Engineer: The target is an FCP1 homology domain-containing protein from a marine sediment metagenome.

Target sequence: MSLPIFIDIDGTLTMTGGEPWGEPCPERLQRVRDLVAAGEEVVIWSGGGTAYARAFADKHGLEVMAVVGKPGLMVDDNPNLRPEQRLQTVLPEDFFHDC

Starting minibinder: SKNREWVPLKVTITATDKNGKTTRIVIFMEIPNFTEESLKRIVIGLFKILLERNPDYVEFAAKVEPEEDGSTLLELEMTAAELKALQ

Predicted starting complex, target first:
């Protein structure tokens, strides 16, 4: 089963975070459009929420499968959650190759 | 191009760890169109992200609903073993 590619907006498709957006990276935006055109399922997501992510996709012509708001609140009875232990993070430059 | 109608959905995930402790995570999404299969792929992707964030999780359950309370669009349960087998 091929799963969607989740791509962050701030710091990944933009060079800086902020509202409404940081400076976009045109080459990375074009790579996302190319992925979609090739039939890849792409989801973009942001801690800024779905309205922000939707507006970004519309503004830049990203015909993504969905937009997702990163959870702002987790109700958790397990205190051992640490970002560096759980996340296999691909740096933007490693995913986009030299970008 | 044409106005896309984005459907607002709520995904409620319960992740259970090896000690039986649970984490409830509410994720909001908007999607232009979907099938049960496409929702399932998104939810499995979210499960895998959660599993990579906490390898102690052993089981995940999700319910996908319209943001206003309505019919359930998807219910899905998967173990960490089943998720790893999809790779």
């Amino acid at each position: 089963m091929s799963l969607p590619i989740f791509i962050d907006i701030d710091g990944t498709l933009t060079m800086t975070g902020g509202e409404p957006w940081g400076e976009p990276c045109p080459e990375r935006l074009q790579r996302v459009r190319d992925l979609v055109a090739a039939g890849e399922e792409v989801v973009i997501w942001s801690g800024g929420g779905t309205a922000y992510a939707r507006a970004f996709a519309d503004k830049h012509g990203l015909e993504v499968m969905a937009v997702v708001g990163k959870p702002g609140l987790m109700v958790d009875d397990n205190p051992n959650l640490r970002p560096e232990q759980r996340l296999q993070t691909v740096l933007p430059e490693d995913f986009f190759h030299d970008c | 191009s044409k106005n896309r109608e984005w459907v607002p959905l709520k995904v409620t995930i319960t992740a259970t760890d090896k000690n039986g402790k649970t984490t409830r995570i509410v994720i909001f999404m908007e999607i232009p169109n979907f099938t049960e299969e496409s929702l399932k792929r998104i939810v499995i992707g979210l499960f895998k992200i959660l599993l990579e964030r906490n390898p102690d999780y052993v089981e995940f359950a999700a319910k996908v609903e319209p943001e206003e309370d309505g019919s359930t669009l998807l219910e899905l349960e998967m173990t960490a073993a089943e998720l790893k087998a999809l790779q």

Analyst: All structures and binding outcomes here are computed predictions, not measurements.

Engineer: With the starting design as the incumbent, would the binder mutations Arg4Glu/Thr22Lys/Phe28Tyr be worth keeping?

Analyst: Not especially; predicted binding barely changes. The binder's Arg4 and Thr22 hydrogen-bond to target Leu62 and Asp77 respectively, and both links disappear, so they seem dispensable. Tyr28 keeps the bond to target Gly69, which runs backbone to backbone and needs no particular side chain.

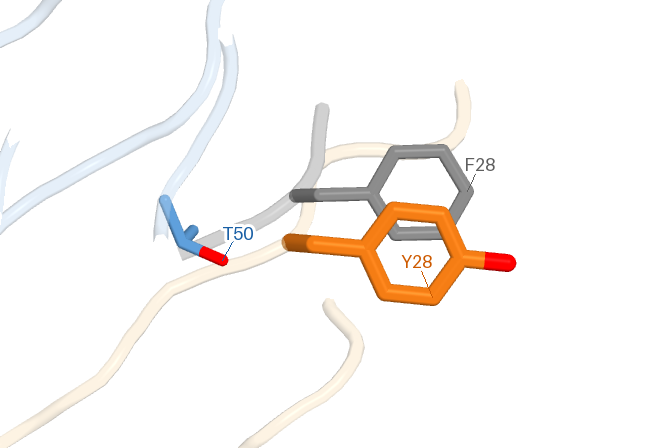
Phe28Tyr near target Thr50, with the old side chain gray, the new one orange and target residues blue. Each close-up shows one of several predicted models, with close polar atoms joined by dashes; the text follows the consensus of the predictions, so the two can differ.

Engineer: Is the Arg4Asn/Ile31Ser/Ile49Val variant predicted to bind more tightly than the incumbent?

Analyst: No, modelled binding is essentially unchanged. Asn4 lets go of the target, while Ser31, on the binder's second strand, stays against target Ala66 and adds a hydrogen bond to the Met65 backbone. In the binder's first helix, the shorter Val49 keeps target Trp45 but trades Phe6 for Leu87. Gains and losses may cancel.

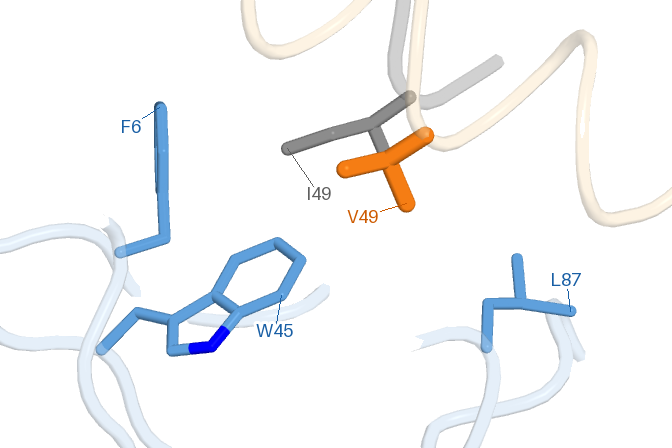
Ile49Val with target Phe6, Trp45 and Leu87.

Engineer: Can you tell me whether Ile44Val/Pro55Val/Tyr57Phe improves or worsens predicted binding?

Analyst: Neither; it looks neutral in the prediction. Valine at helix position 44 still reaches target Met1 and Leu3, so a slightly smaller hydrophobic group appears sufficient. Binder loop positions 55 and 57 have little to do with the target before or after.

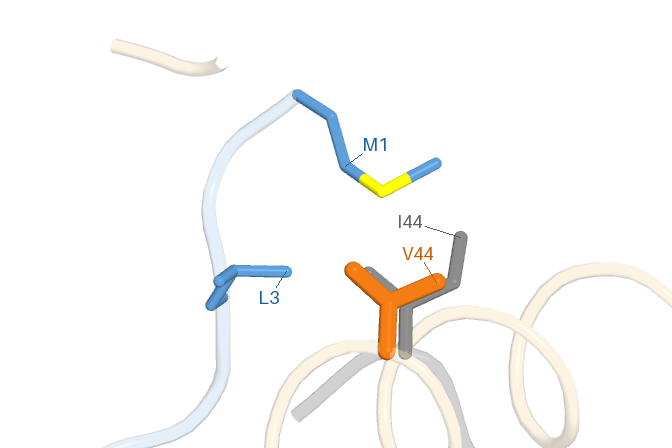
Ile44Val with target Met1 and Leu3.

Engineer: Does Ile27Val/Lys48Leu/Arg53Gln/Asn54Leu undermine what the incumbent already does well?

Analyst: No, it builds on it: predicted binding improves, and this variant becomes the incumbent. The contacts don't explain why. Val27 still rests against target Pro71, but binder positions 48, 53 and 54 loosen or lose their hold on target Leu3, Arg86 and Leu81 respectively. Removing the binder's Arg53 from beside target Arg86 may relieve repulsion between like charges, though no mutation can be credited alone.

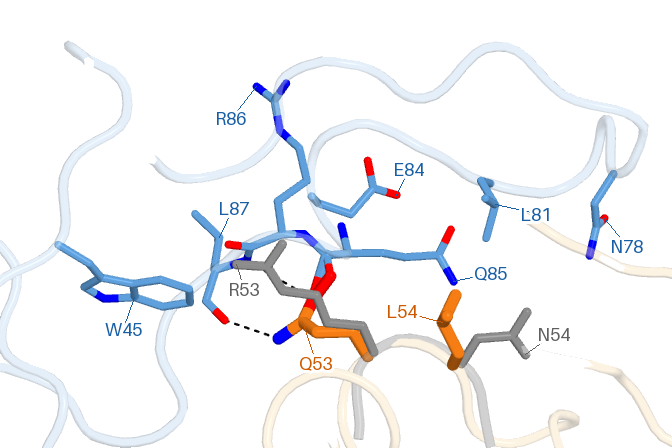
Arg53Gln/Asn54Leu with target residues including Leu81, Gln85, Arg86 and Leu87.

Engineer: How does Arg4Phe/Met29Gln/Arg41Asn/Glu52His change the expected affinity?

Analyst: It probably lowers it sharply, and the prediction cannot place the binder reliably, so only the old contacts can be described. The binder's Arg41 lies against target Met1 and Pro4 and forms a salt bridge with Glu41. Its Met29 covers target Val68, and its Arg4 bonds to the backbone of target Leu62 and Val64. Disturbing these together may cost too much.

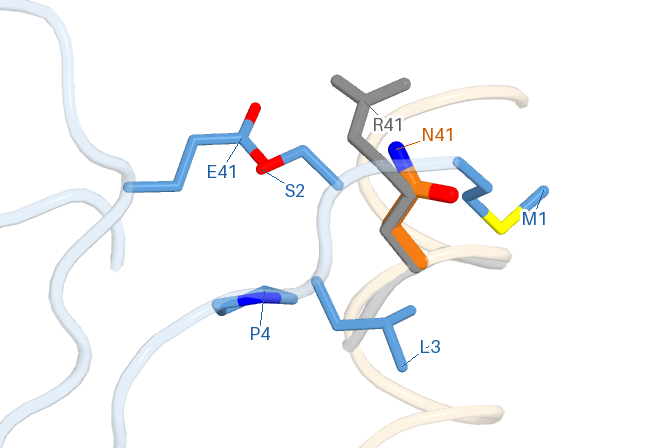
Arg41Asn, laid onto the incumbent's pose, with target Met1, Ser2, Leu3, Pro4 and Glu41.

Engineer: Relative to the incumbent, would Thr23Arg/Phe28His/Pro32Ile be expected to raise or lower binding?

Analyst: Neither; it would likely leave binding unchanged. Along the binder's second strand, Arg23 replaces a hydrogen bond to target Asp76 with a salt bridge, and His28 keeps the backbone link to target Gly69. Ile32, which has the amide hydrogen that proline lacks, pairs with the backbone of target Met65. These plausible additions bring no clear gain.

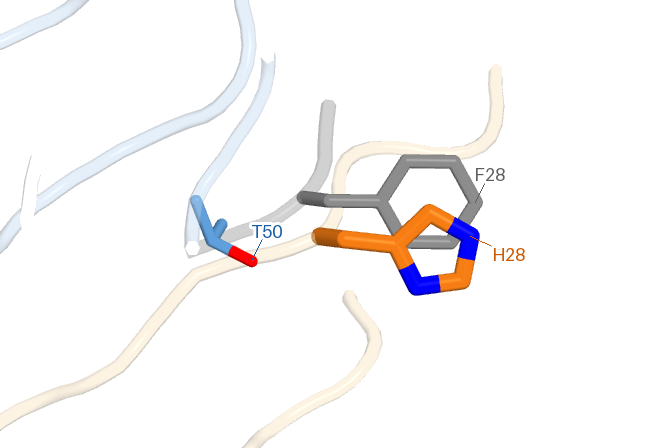
Phe28His near target Thr50.

Engineer: If Phe28Gly/Ser38Gly/Arg41Tyr/Gln53Asn were adopted, would it be worth keeping?

Analyst: No, predicted binding declines. Tyr41 lies along target Met1, Ser2 and Leu3, but gives up Pro4 and the salt bridge to Glu41. Gly28 retains its backbone bond, and binder positions 38 and 53 remain marginal. The lost charge pair is one suspect; another is glycine's flexibility, which could loosen both strand and helix.

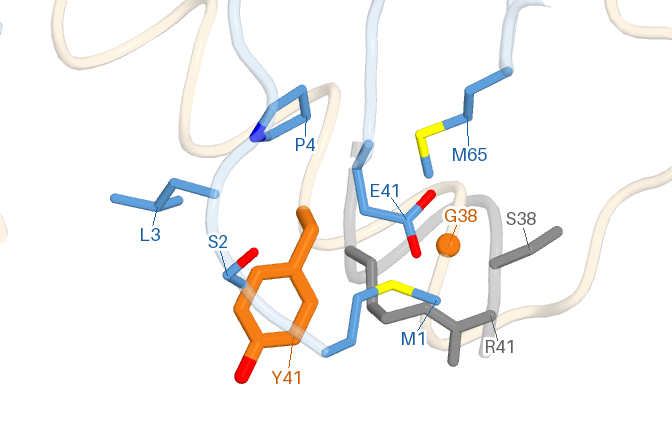
Arg41Tyr/Ser38Gly with target residues including Met1, Pro4, Glu41 and Met65.

Engineer: Is the Thr23Val/Glu30Asn/Leu46Ile variant predicted to bind more tightly?

Analyst: No, computed binding is about the same, although the pose shifts. On the binder's strand, Asn30 replaces glutamate's salt bridge to target Arg54 with a hydrogen bond and keeps the backbone pairing with Val67. A neutral polar group apparently serves here. Val23 loses target Asp76, while Ile46 stays against target Phe6.

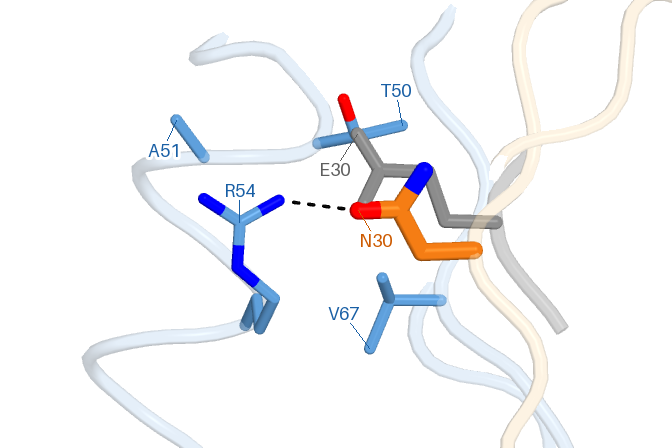
Glu30Asn with target Thr50, Ala51, Arg54 and Val67.

Engineer: Does Leu46Met/Ile49Leu/Tyr57Asn improve or worsen modelled binding?

Analyst: Neither; the prediction looks neutral. In the binder's helix, Met46 keeps target Phe6 and also reaches Val68, while Leu49 covers Phe6 and Trp45 as isoleucine does. This hydrophobic patch seems to accept similarly sized, nonaromatic replacements. Asn57 has no lasting contact.

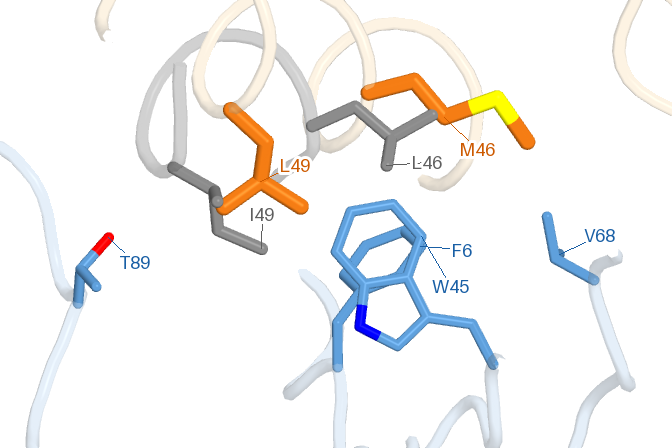
Ile49Leu/Leu46Met with target Phe6, Trp45, Val68 and Thr89.

Engineer: Does Lys2Pro/Val26Pro/Phe28Glu undermine the incumbent's strengths?

Analyst: No, it builds on them, with better predicted binding, and becomes the incumbent. The contacts offer little explanation. Pro2 gives up a salt bridge to target Glu63, Pro26 only grazes target Pro71 as valine does, and Glu28 keeps the backbone bond to Gly69. The binder's Met29 does gain target Ala66. The prolines might stiffen the binder in a useful shape, but that is conjecture.

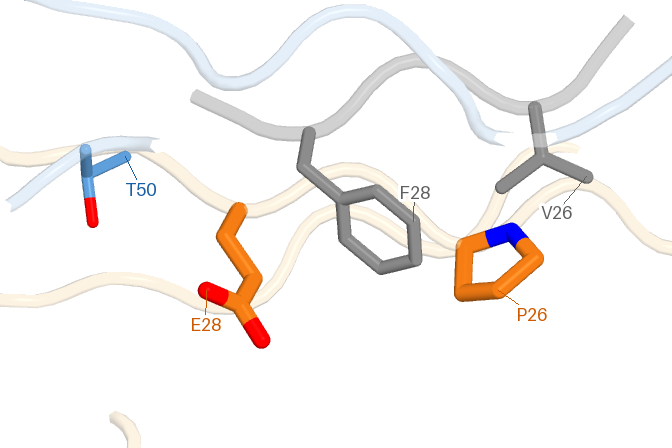
Phe28Glu/Val26Pro near target Thr50.

Engineer: How does Arg4Lys/Glu28Gly/Leu46Phe change the expected affinity?

Analyst: It probably lowers it. Lys4 loses arginine's contacts with target Leu62, Glu63 and Val64, though earlier variants tolerate replacing Arg4. Gly28 still pairs with target Gly69, and Phe46 extends from target Phe6 to Trp45 and Val68. Glycine may weaken the strand, or the ring may crowd the patch; this variant cannot separate them.

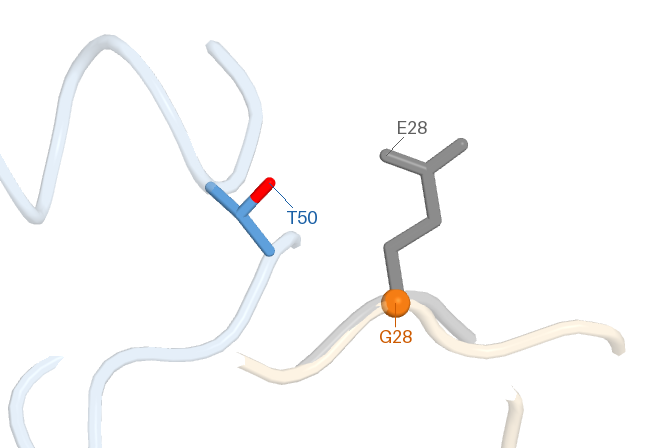
Glu28Gly near target Thr50.

Engineer: Would Ile25Leu/Glu52Val/Leu54Arg be expected to raise or lower binding?

Analyst: Neither, most likely. On the binder's strand, Leu25 slips off target Pro71. In the helix, Val52 settles against target Leu87, where glutamate only skims the loop. Arg54 in the binder finds no steady partner. One hydrophobic contact may simply offset another.

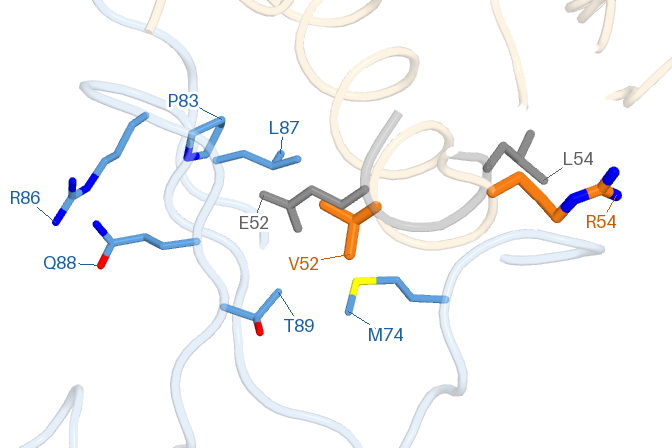
Glu52Val/Leu54Arg with target residues including Met74, Arg86, Leu87 and Thr89.

Engineer: Would Ile25Asn/Glu30Asp/Ile44Val/Glu52Lys be worth adopting?

Analyst: Not especially; predicted binding barely moves. The shorter Asp30 preserves both the salt bridge to target Arg54 and the backbone bond to Val67, which may be why it is tolerated. Asn25 largely releases target Pro71, Val44 keeps Leu3 but loses Met1, and Lys52 makes no stable contact. These edges of the interface seem forgiving.

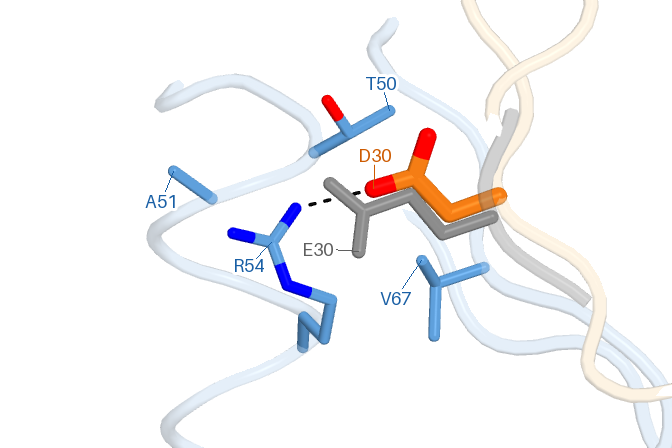
Glu30Asp with target Thr50, Ala51, Arg54 and Val67.

Engineer: Is the Glu28Tyr/Ile31Tyr/Arg41Asn/Pro55Val variant predicted to bind more tightly?

Analyst: No; modelled binding is far weaker. Asn41 touches target Pro4 and bonds to the Ser2 backbone, but loses Met1 and the salt bridge to Glu41. Tyr31 adds target Met65 to its contact with Ala66, and Tyr28 keeps its backbone bond. Tyr28 and Val55 appear in earlier neutral variants, so suspicion falls on losing Arg41, perhaps compounded by the bulk of Tyr31.

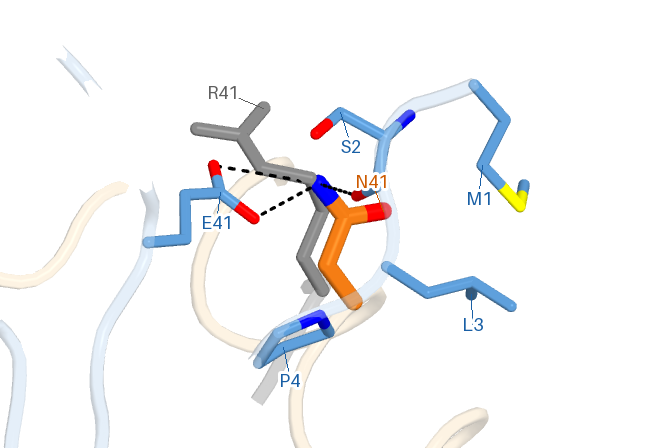
Arg41Asn with target Met1, Ser2, Leu3, Pro4 and Glu41.

Engineer: Can you tell me whether Arg41Ile/Ile42Leu/Leu46Val improves or worsens predicted binding?

Analyst: It worsens it in the prediction. Ile41 retains target Met1 and Pro4 but cannot form the salt bridge, suggesting that hydrophobic contact alone is not enough here. The neighbouring helix mutations could contribute too: Leu42 moves from target Met65 to Val43 and Ala66, and Val46 meets Phe6 with a smaller side chain.

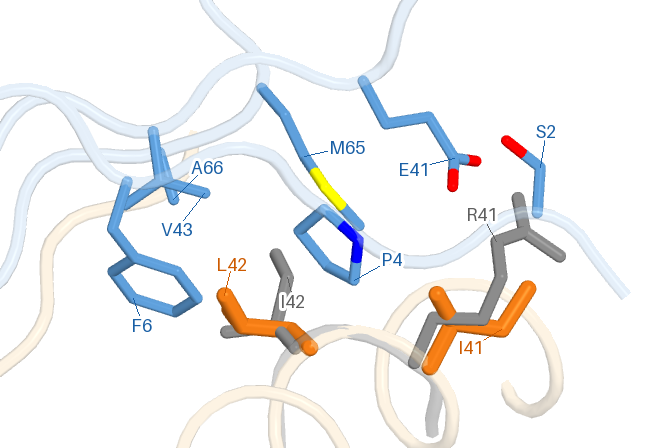
Arg41Ile/Ile42Leu with target residues including Pro4, Glu41, Val43, Met65 and Ala66.

Engineer: Does Arg24Glu/Pro32Ala/Ser38Lys undermine what the incumbent does well?

Analyst: No, it builds on it; predicted binding improves, making this the incumbent. Ala32 extends the strand pairing with a backbone bond to target Met65, and the long side chain of Lys38 lies against that same residue, which serine scarcely reaches. Binder position 24 has no steady contact either way. Holding Met65 from both strand and helix may help, but the earlier Ile32 makes the same bond in a neutral variant, so the bond alone may not suffice.

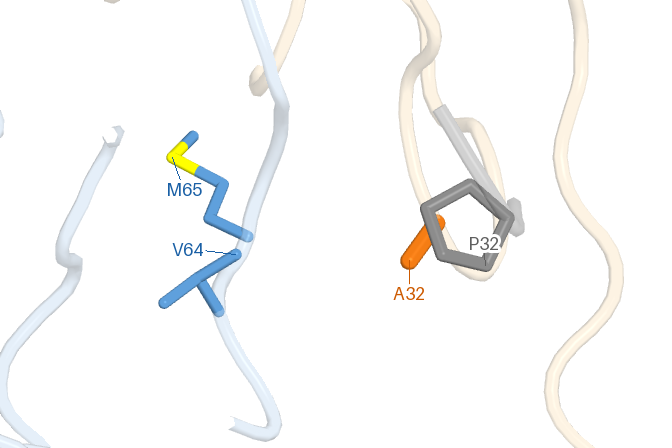
Pro32Ala with target Val64 and Met65.

Engineer: How does Leu46Phe/Leu50Tyr/Leu86Tyr change the expected affinity?

Analyst: It probably lowers it. Phe46 adds target Val68 to Phe6 and Trp45, and Tyr86, near the binder's end, picks up target Met1. However, Tyr50 loses leucine's contact with target Met74 and only brushes Pro71. Aromatic rings may be too bulky for this face of the helix, despite the added contacts.

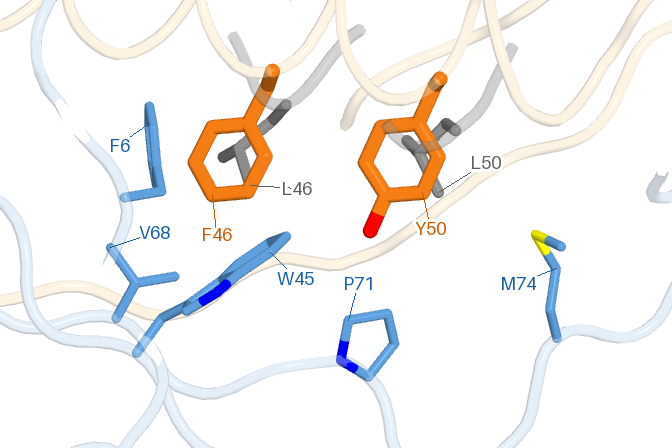
Leu46Phe/Leu50Tyr with target Phe6, Trp45, Val68, Pro71 and Met74.

Engineer: Which design comes out best overall?

Analyst: The one that accumulates Ile27Val/Lys48Leu/Arg53Gln/Asn54Leu, Lys2Pro/Val26Pro/Phe28Glu and Arg24Glu/Pro32Ala/Ser38Lys. It is predicted to bind far better than the start, with a confidently modelled interface.

Final sequence: SPNREWVPLKVTITATDKNGKTTEIPVEMEIANFTEEKLKRIVIGLFLILLEQLPDYVEFAAKVEPEEDGSTLLELEMTAAELKALQ

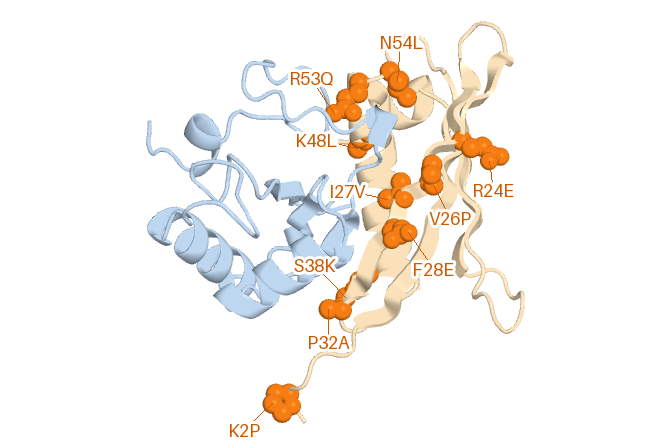
The final complex, with the target pale blue, the binder pale orange and side chains that differ from the start as orange spheres.

Engineer: What does this target want from a binder?

Analyst: The predictions favor a strand whose positions 28, 30 and 32 pair with the backbone of target Gly69, Val67 and Met65. Position 28 accepts varied side chains, 30 suits an acidic or polar one facing target Arg54, and 32 needs a non-proline residue to make its bond. The binder's hydrophobic Trp6, Met29 and Ile31 cover target Ala66 to Val68 throughout the improved designs.

On the helix, they favor arginine at 41, spanning target Met1 and Pro4 and pairing with Glu41. They also favor aliphatic side chains at 42, 44, 46, 49 and 50, against target Met65, Leu3, Phe6, Trp45 and Met74, with a long side chain at 38 possibly helping to cover Met65.

They argue against replacing Arg41, putting glycine at 28 or putting phenylalanine at 46. Every variant with one of those changes is predicted to bind worse, although each also carries other mutations.